# An antibody Fv against a Leptolinea C_GCAxxG_C_C family protein

The binder covered a largely helical surface of its target, a C_GCAxxG_C_C family protein from Leptolinea, where a short loop and nearby helices formed a nonpolar patch ringed by charged side chains.

Target sequence: MNRVEKAIALHNSGFGCAQSVISVFCEELGVDPVIGQKMALGMGGGIGRSGEVCGALSGGVMVLGLKNGVSSMDGEANKTVKEKVYDLDQEFLKEFKERNGAIRCNDILGFDMNDPEARTVAKEKGIFSRVCNGCIQNSVEILEKMITR

Starting Fv: VH: EVQLQESGPSLVKPSQTLSLTCSVTGDSRLLLGWSWIRKFPGNKLEYMGYITSSGSTFYHPSLKSRISITRDTSKNQHYLQLSSVTTEDTATYYCANRYLDYWGEGTLVTVSA VL: DIVLTQSPATLSVTPGDSVSLSCRASQSINNNLHWYQQKSHESPRLLIKYASQLESGIPSRFSGSGSGTDFTLSINSVETEDFGMYFCQQDIPRRFTFGGGTKLEIK

Backbone model:
């Protein structure tokens, strides 16, 4: 299975959107998937169901940090790395928004993620698997292009 | 079971504000939000915007300066206001849910002097 | 805006014929393409969701196919109640658009 298929399979088995995105990059980046999954868990539902930043987006930001981020005792080198990573984040965010139409869960889904009745209806209608898997697919595809450059 | 029904004037004069109501009966939780769509003469459909259960709105950019979608959850109603109408706003107006699987019957609004 | 181009604009057929209606998107929309039927004096009715999933209660003579930019609605053995307008619609968040429609009419 390719990365997109693996990420969607993880999400369909109960992993959050951010966990699904980060997990398929962990091996290449030398990160224990369990640690990556623990770090990413709270980003689900647009940060704990608040409907804010989509977990597929925040998971991708974490991947870019893992690929490119280092810190040192040299303040000038730290600034250089931070500026590079922030530029990558902005490129990723722009492309994510272009493909998915928005960046917040509530705006992508069109309902309040923190409303338990709305979540129940959305689950019964298959909306999470259709919409959120699309966001996961788009994030993984964008990241694959960005990390091979 | 859910039903949506539009109501409001069938004739509006140019430069006035078009105001429509969508009344929902049945289990409104199935809707996940409310949309307005219009169908012009010549069978062209235009998505106008939506409002979520939490009150967040999205409006089509071409209408953004003139459109307002609001709701009254205690009455199970949603409202469309379209200001500064012209004859080009003559259309059949539909309310629907966020995912467009539930539609009202539609109401024809003519904008004429 | 993501433009959906439907063809043909009008399709004249005899009941019993099988037909295909085309919808083309100006950019990839994956499988976020839905098909609606609207008969005279009725509201639009959802037929096919996510390119190929038949909506509950819709006859099995309707089917959908495609992904990316090219999509097809097929009607196997058109019945008299099938005449009317057919619209495709895409639902990329905050960018919902409809196609211009195909009129299916009796020959």
């Amino acid at each position: 299975m390719n990365r997109v298929e693996k990420a969607i399979a993880l999400h369909n088995s109960g992993f959050g959107c951010a966990q699904s995105v980060i997990s398929v990059f962990c091996e290449e980046l030398g990160v224990d998937p369990v640690i990556g999954q623990k770090m990413a868990l709270g980003m689900g539902g647009g940060i704990g169901r608040s409907g804010e930043v989509c977990g597929a987006l925040s998971g991708g930001v974490m991947v870019l940090g893992l690929k490119n981020g280092v810190s040192s005792m040299d303040g000038e080198a730290n600034k250089t790395v931070k500026e590079k990573v922030y530029d990558l984040d902005q490129e990723f965010l722009k492309e994510f928004k272009e493909r998915n139409g928005a960046i917040r869960c509530n705006d992508i889904l069109g309902f309040d993620m923190n409303d338990p009745e709305a979540r129940t209806v959305a689950k019964e209608k298959g909306i999470f698997s259709r919409v959120c898997n699309g966001c996961i697919q788009n994030s993984v595809e964008i990241l694959e292009k960005m990390i091979t450059r | 079971e859910v039903q949506l029904q539009e109501s409001g004037p069938s004739l509006v004069k140019p430069s006035q504000t078009l105001s429509l109501t969508c009344s929902v009966t049945g289990d409104s939780r199935l809707l996940l939000g409310w949309s307005w769509i219009r169908k012009f003469p010549g069978n062209k459909l235009e998505y106008m915007g939506y409002i979520t259960s939490s009150g967040s709105t999205f409006y089509h950019p071409s209408l953004k300066s003139r459109i307002s979608i609001t709701r009254d959850t205690s009455k199970n109603q949603h409202y469309l206001q379209l200001s500064s109408v012209t004859t080009e706003d003559t259309a059949t107006y539909y309310c629907a849910n966020r995912y467009l699987d539930y539609w009202g019957e539609g109401t024809l609004v003519t904008v004429s002097a | 805006d993501i433009v959906l181009t439907q063809s043909p604009a009008t399709l004249s057929v005899t009941p019993g014929d099988s037909v295909s209606l085309s919808c083309r998107a100006s950019q990839s929309i994956n499988n976020n393409l839905h098909w609606y039927q609207q008969k005279s004096h009725e509201s639009p009715r959802l037929l096919i969701k996510y390119a190929s999933q038949l909506e509950s209660g819709i006859p099995s003579r309707f089917s959908g196919s495609g992904s990316g930019t090219d999509f097809t609605l097929s009607i196997n053995s058109v019945e008299t109640e099938d005449f009317g307008m057919y619209f495709c619609q895409q639902d990329i968040p905050r960018r919902f658009t409809f196609g211009g429609g195909t009129k299916l009419e009796i020959k």

Heavy- and light-chain residues carry the prefixes H: and L:, and unprefixed residues belong to the target. Numbering is sequential along each chain rather than by an antibody scheme. All structures and binding effects came from computation, not experiment. Each trial was built on and compared with the incumbent, the best design so far.

## The nonpolar patch and the CDR-L3 edge

In trial 1, H:L32F with L:R94A left predicted binding about unchanged, and the starting design remained the incumbent. In CDR-H1, H:Leu32 had rested against Phe111, Ala118, Val121 and Ala122; the larger phenylalanine also reached Gly110 and Ile127. In CDR-L3, L:Ala94 touched Asn100 but gave up the arginine's salt bridge to Asp107. As the pose shifted, H:Ser54 hydrogen-bonded to Asp107 and H:Arg29 formed a salt bridge with Glu117, so gains and losses may have cancelled.

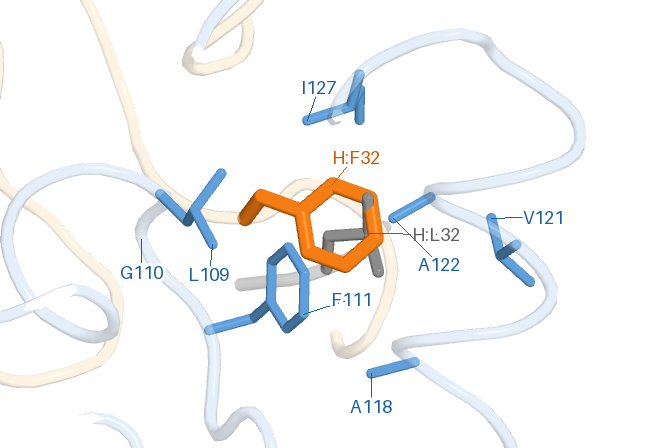
H:L32F near Phe111, Val121 and Ile127, with the old side chain gray, the new one orange and target residues blue. The close-ups each come from a single predicted structure, whose polar contacts are dashed; the text counts only contacts that most of the models share.

Trial 2 paired H:L32F with H:S53D and ranked lower. The ring reached Ile127 but left Ala118 as the pose moved. In CDR-H2, H:Ser53 had grazed Asp112 and Asp115, whereas the aspartate only brushed Gly110. Repulsion from those acids was possible, but the contacts did not establish a cause.

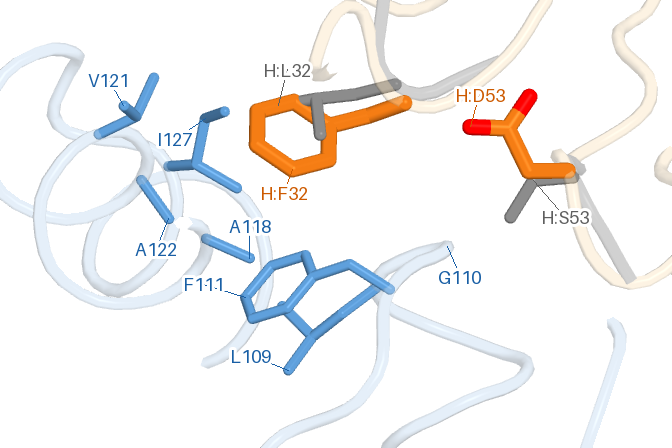
H:L32F and H:S53D with Gly110, Phe111 and Ile127, the old binder laid onto the new pose.

H:Y50H and H:Y99S, in trial 3, were predicted to diminish binding greatly. H:Tyr50 had lain against Gly110, while H:Tyr99 in CDR-H3 had touched Ile127 and hydrogen-bonded to the Leu109 backbone. The variant could not be placed reliably, suggesting that at least one tyrosine helped seat the binder.

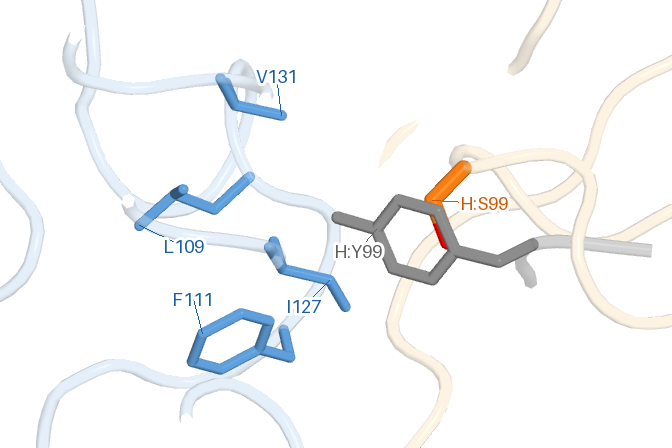
H:Y99S with Leu109, Phe111, Ile127 and Val131.

Trial 4 combined H:L32F, L:I92V, L:P93I and L:R94A, ranked higher and became the incumbent. H:Phe32 added Gly110 but lost Ala118. L:Ile92 had only skimmed the target, but in the shifted pose L:Val92 met Gln137 and made a backbone hydrogen bond to Asn138. L:Ile93 leaned on Arg99, whereas the proline had met Asn100 and Ile108. L:Ala94 traded the Asp107 salt bridge for contact with Asn100 and a backbone-to-backbone hydrogen bond with Arg99.

Only L:I92V and L:P93I separated this design from trial 1, so that pair made the difference in this background. Removing the rigid proline may have let the loop present its backbone more favorably.

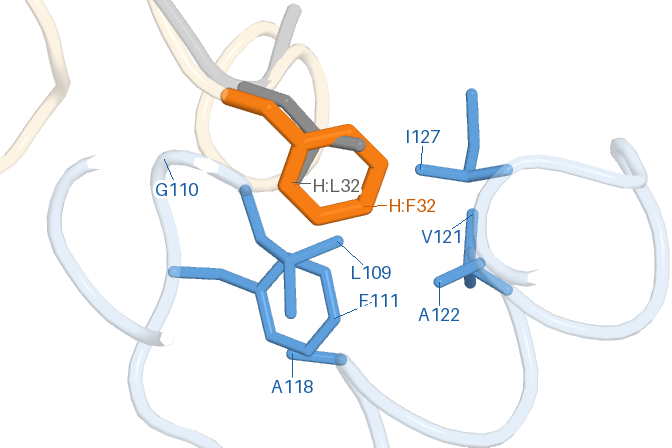
H:L32F with Gly110, Phe111, Val121 and Ala122, the old binder laid onto the new pose.

## The helix around Gln137

Trial 5 introduced H:R29K, H:F58N, H:Y102D and L:V92Y, and ranked far lower. Beforehand, H:Arg29 had paired with Glu117, H:Phe58 had touched Gly101, H:Tyr102 had grazed Lys125, and L:Val92 had sat against Gln137 and Asn138. A bulky tyrosine might have crowded that helix, but no dependable pose emerged to test the idea.

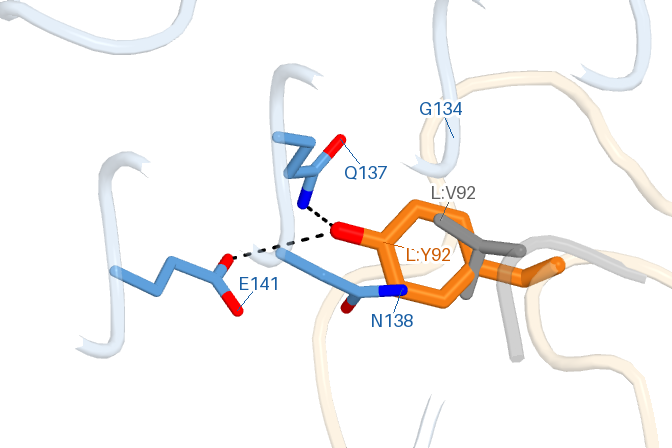
L:V92Y with Gly134, Gln137, Asn138 and Glu141.

In trial 6, L:N30T and L:F96A were predicted to boost binding greatly, and both were carried forward. In CDR-L1, L:Thr30 kept the asparagine's contact with Ile8 and added a hydrogen bond to Gln137. Threonine's methyl and hydroxyl plausibly suited this mixed site. Elsewhere, H:Phe32 gained Ile127 and L:Arg95 lost a salt bridge to Glu98. Neither L:Phe96 nor L:Ala96 steadily touched the target, but an indirect effect on loop shape was possible, so the credit belonged to the pair.

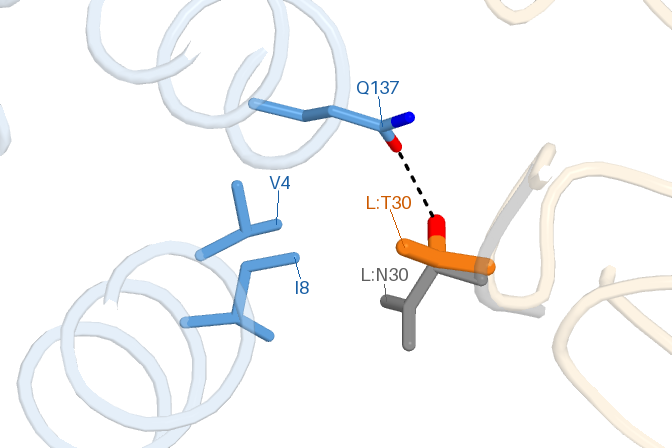
L:N30T with Val4, Ile8 and Gln137.

## CDR-H1 and the surroundings of Arg130

Trial 7, carrying H:F32W, H:S53H, L:Y50F and L:Q89P, ranked far lower. Although larger, H:Trp32 lost Ile127, and H:His53 remained as peripheral as the serine. Without the tyrosine hydroxyl, L:Phe50 in CDR-L2 lost a hydrogen bond to Asn133. L:Pro89 gave up a faint contact with Arg130 and may have distorted the base of CDR-L3. The bond from L:Thr30 to Gln137 also disappeared, leaving several possible causes.

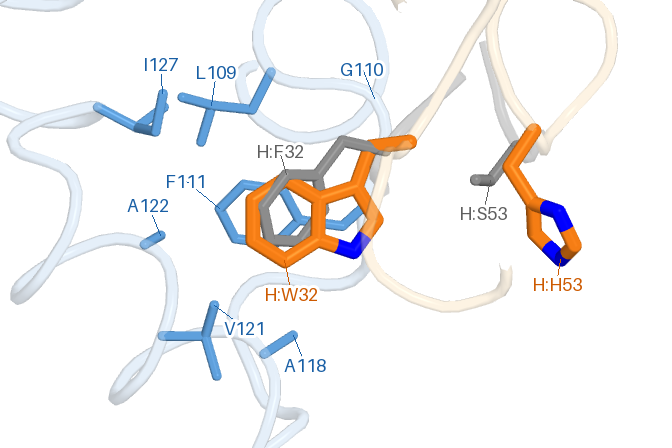
H:F32W and H:S53H with Gly110, Phe111, Ala122 and Ile127.

The substitutions of trial 8, H:R29K, H:D101G, L:H34K and L:I93N, were predicted to diminish binding sharply. H:Lys29 preserved the Glu117 salt bridge, and L:Asn93 exchanged contact with Arg99 for a hydrogen bond to Asn138. However, H:Gly101 lost the aspartate's salt bridge to Lys125, and L:Lys34 put a positive charge beside Arg130, where histidine had made a hydrogen bond. Poorer charge matching was a likely explanation.

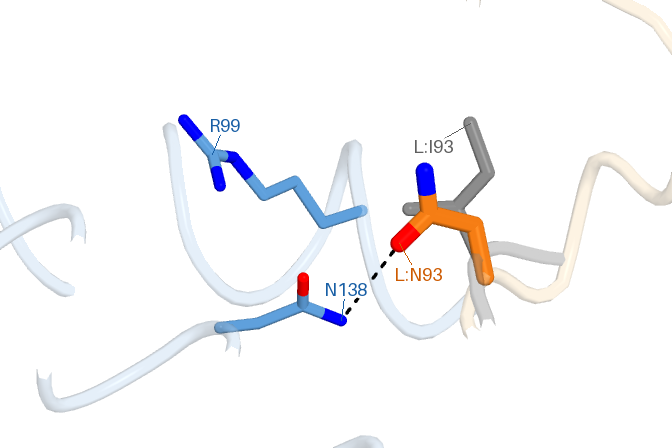
L:I93N with Arg99 and Asn138.

With H:L30S and L:T30P, trial 9 ranked far below the incumbent. H:Leu30 had covered Glu117, Ala118 and Val121, whereas the small, polar serine hardly reached the target. L:Pro30 still touched Ile8 and Gln137 but lacked threonine's hydrogen bond. Either loss could have mattered.

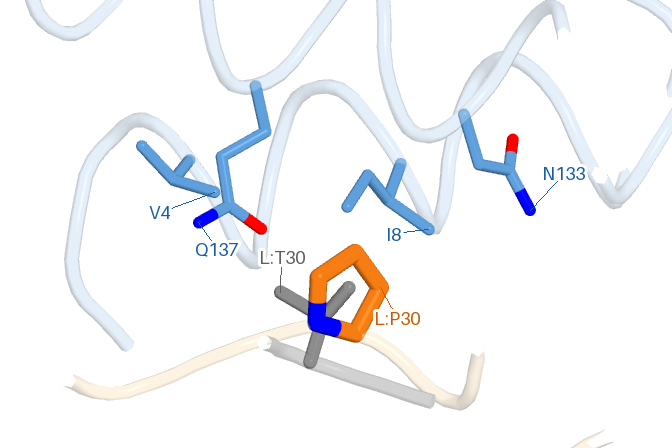
L:T30P with Val4, Ile8, Asn133 and Gln137.

Trial 10 made H:L30F, H:Y50L, L:S28L and L:H34Y, and ranked lower. H:Phe30 kept the leucine's partners, L:Tyr34 retained the interactions with Arg130, and L:Leu28 added Val4 while keeping its backbone bond to Gln137. H:Leu50 lost only marginal contacts. Elsewhere, H:Phe32 lost Ala118 and Ala122, and H:Thr52 lost Gly110, hinting that the heavy chain sat less snugly.

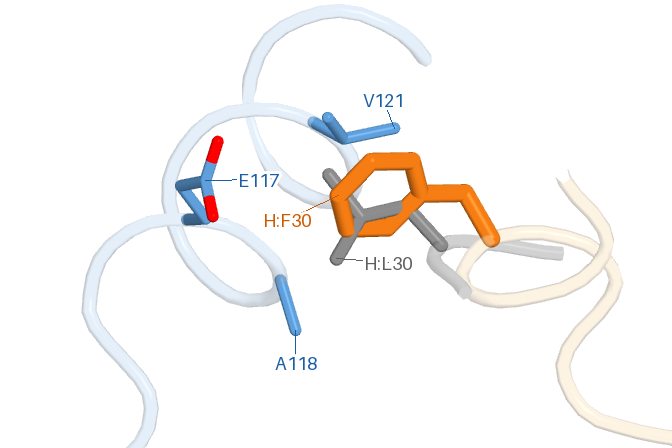
H:L30F with Glu117, Ala118 and Val121.

## CDR-H3 and CDR-L3

H:S54N, H:R98F, L:V92R and L:I93V, together in trial 11, were predicted to diminish binding greatly. H:Asn54 swapped the Asp107 hydrogen bond for bonds to the Asn106 and Phe111 backbones. H:Phe98 touched Gly110 but could not replace arginine's hydrogen bond to the Ile108 backbone. L:Val93 stayed against Arg99, while L:Arg92 gained a salt bridge with Glu141 but approached the positive Arg99. Repulsion and lost contacts, including L:Thr30 with Ile8, may have outweighed the new bonds.

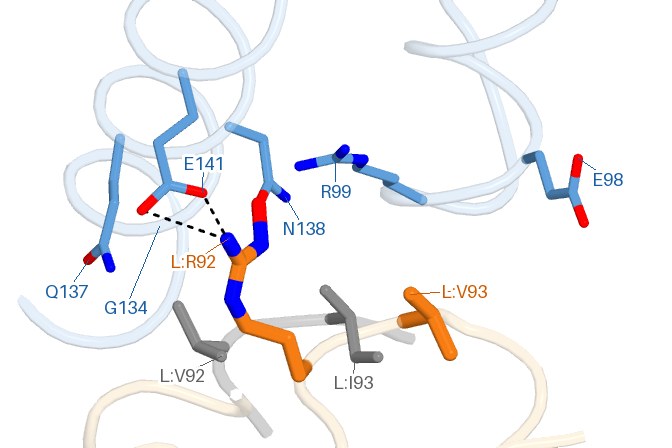
L:V92R and L:I93V with Arg99, Asn138 and Glu141.

Trial 12 paired H:Y99R with L:D91T and ranked far lower. H:Tyr99 had bonded to the Leu109 backbone and nestled against Ile127, Arg130 and Val131, while L:Asp91 had formed a salt bridge with Arg130. The variant's placement was uncertain, but adding a positive charge and removing a negative one near Arg130 was probably unfavorable.

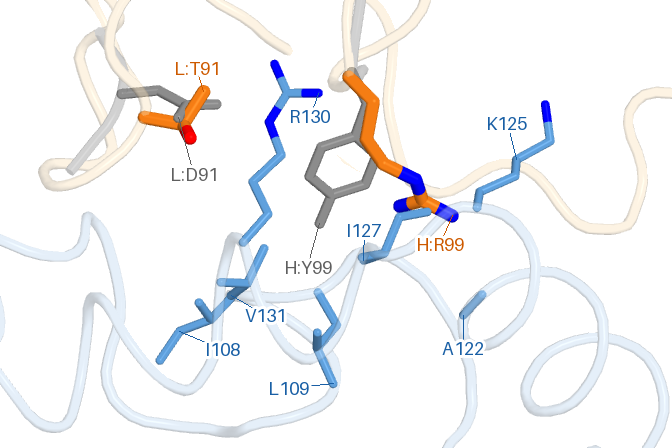
H:Y99R and L:D91T with Leu109, Ile127 and Arg130, the variant laid onto the earlier design's pose.

At the same positions, H:Y99N and L:D91S in trial 13 also ranked far lower. H:Asn99 still touched Ile127 and Arg130 but lost Val131 and the Leu109 bond, and L:Ser91 could not form the salt bridge. With no positive residue added here, the likelier common cause was loss of the tyrosine, the aspartate or both.

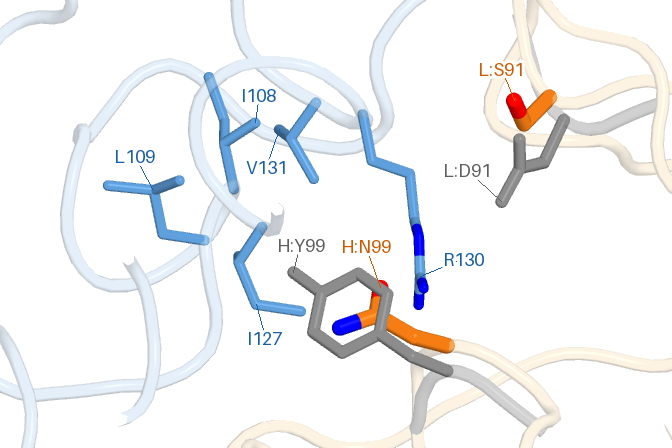
H:Y99N and L:D91S with Leu109, Ile127, Arg130 and Val131.

## The rim at CDR-H2 and CDR-L1

In trial 14, H:S53D and L:N31K were predicted to boost binding, and both were kept. H:Asp53 only brushed Gly110, as the serine had, and neither L:Asn31 nor L:Lys31 made steady contact, so the contacts did not explain the gain. H:S53D had also appeared in the lower-ranked trial 2, with a different partner and background.

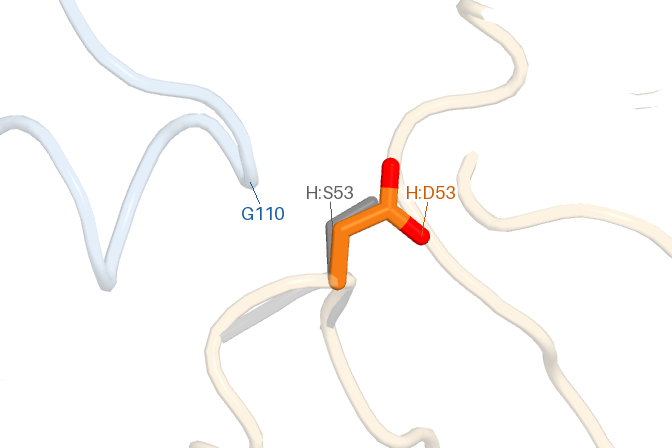
H:S53D with Gly110.

## The whole interface

The trial 14 design was the overall best and ranked far higher than the start, with a confidently predicted interface. It carried H:L32F, H:S53D, L:N30T, L:N31K, L:I92V, L:P93I, L:R94A and L:F96A.

Final Fv: VH: EVQLQESGPSLVKPSQTLSLTCSVTGDSRLLFGWSWIRKFPGNKLEYMGYITDSGSTFYHPSLKSRISITRDTSKNQHYLQLSSVTTEDTATYYCANRYLDYWGEGTLVTVSA VL: DIVLTQSPATLSVTPGDSVSLSCRASQSITKNLHWYQQKSHESPRLLIKYASQLESGIPSRFSGSGSGTDFTLSINSVETEDFGMYFCQQDVIARATFGGGTKLEIK

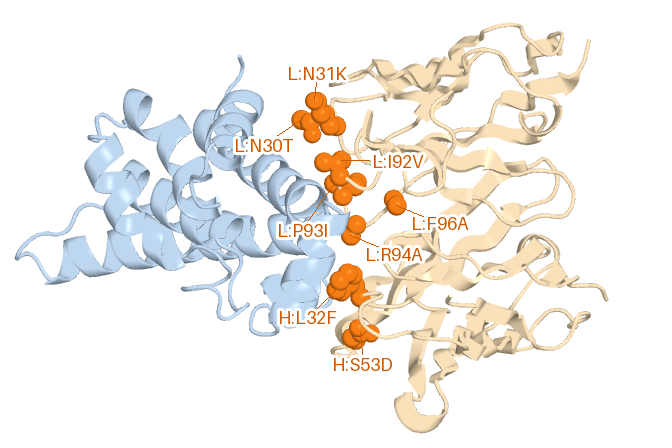
The final complex, with the target pale blue, the binder pale orange and side chains that differ from the start as orange spheres.

Because substitutions came in groups, preferences at single positions remained inferences. Over the nonpolar patch, the predictions favored hydrophobic or aromatic side chains: H:Leu30, H:Phe32 and H:Tyr99, the last also bonding to the target backbone alongside H:Arg98. Around it they favored complementary charges, with H:Arg29 facing Glu117, H:Asp101 facing Lys125 and L:Asp91 facing Arg130. In the light chain, they favored hydrogen-bonding side chains at L:Thr30, L:His34 and L:Tyr50, and an aliphatic stretch from L:Val92 to L:Ala94 whose backbone engaged Asn138 and Arg99.

The predictions disfavored designs that put positive charge beside Arg130 or Arg99, replaced H:Leu30 or H:Tyr99 with small polar residues, or removed the hydroxyls facing Gln137 and Asn133.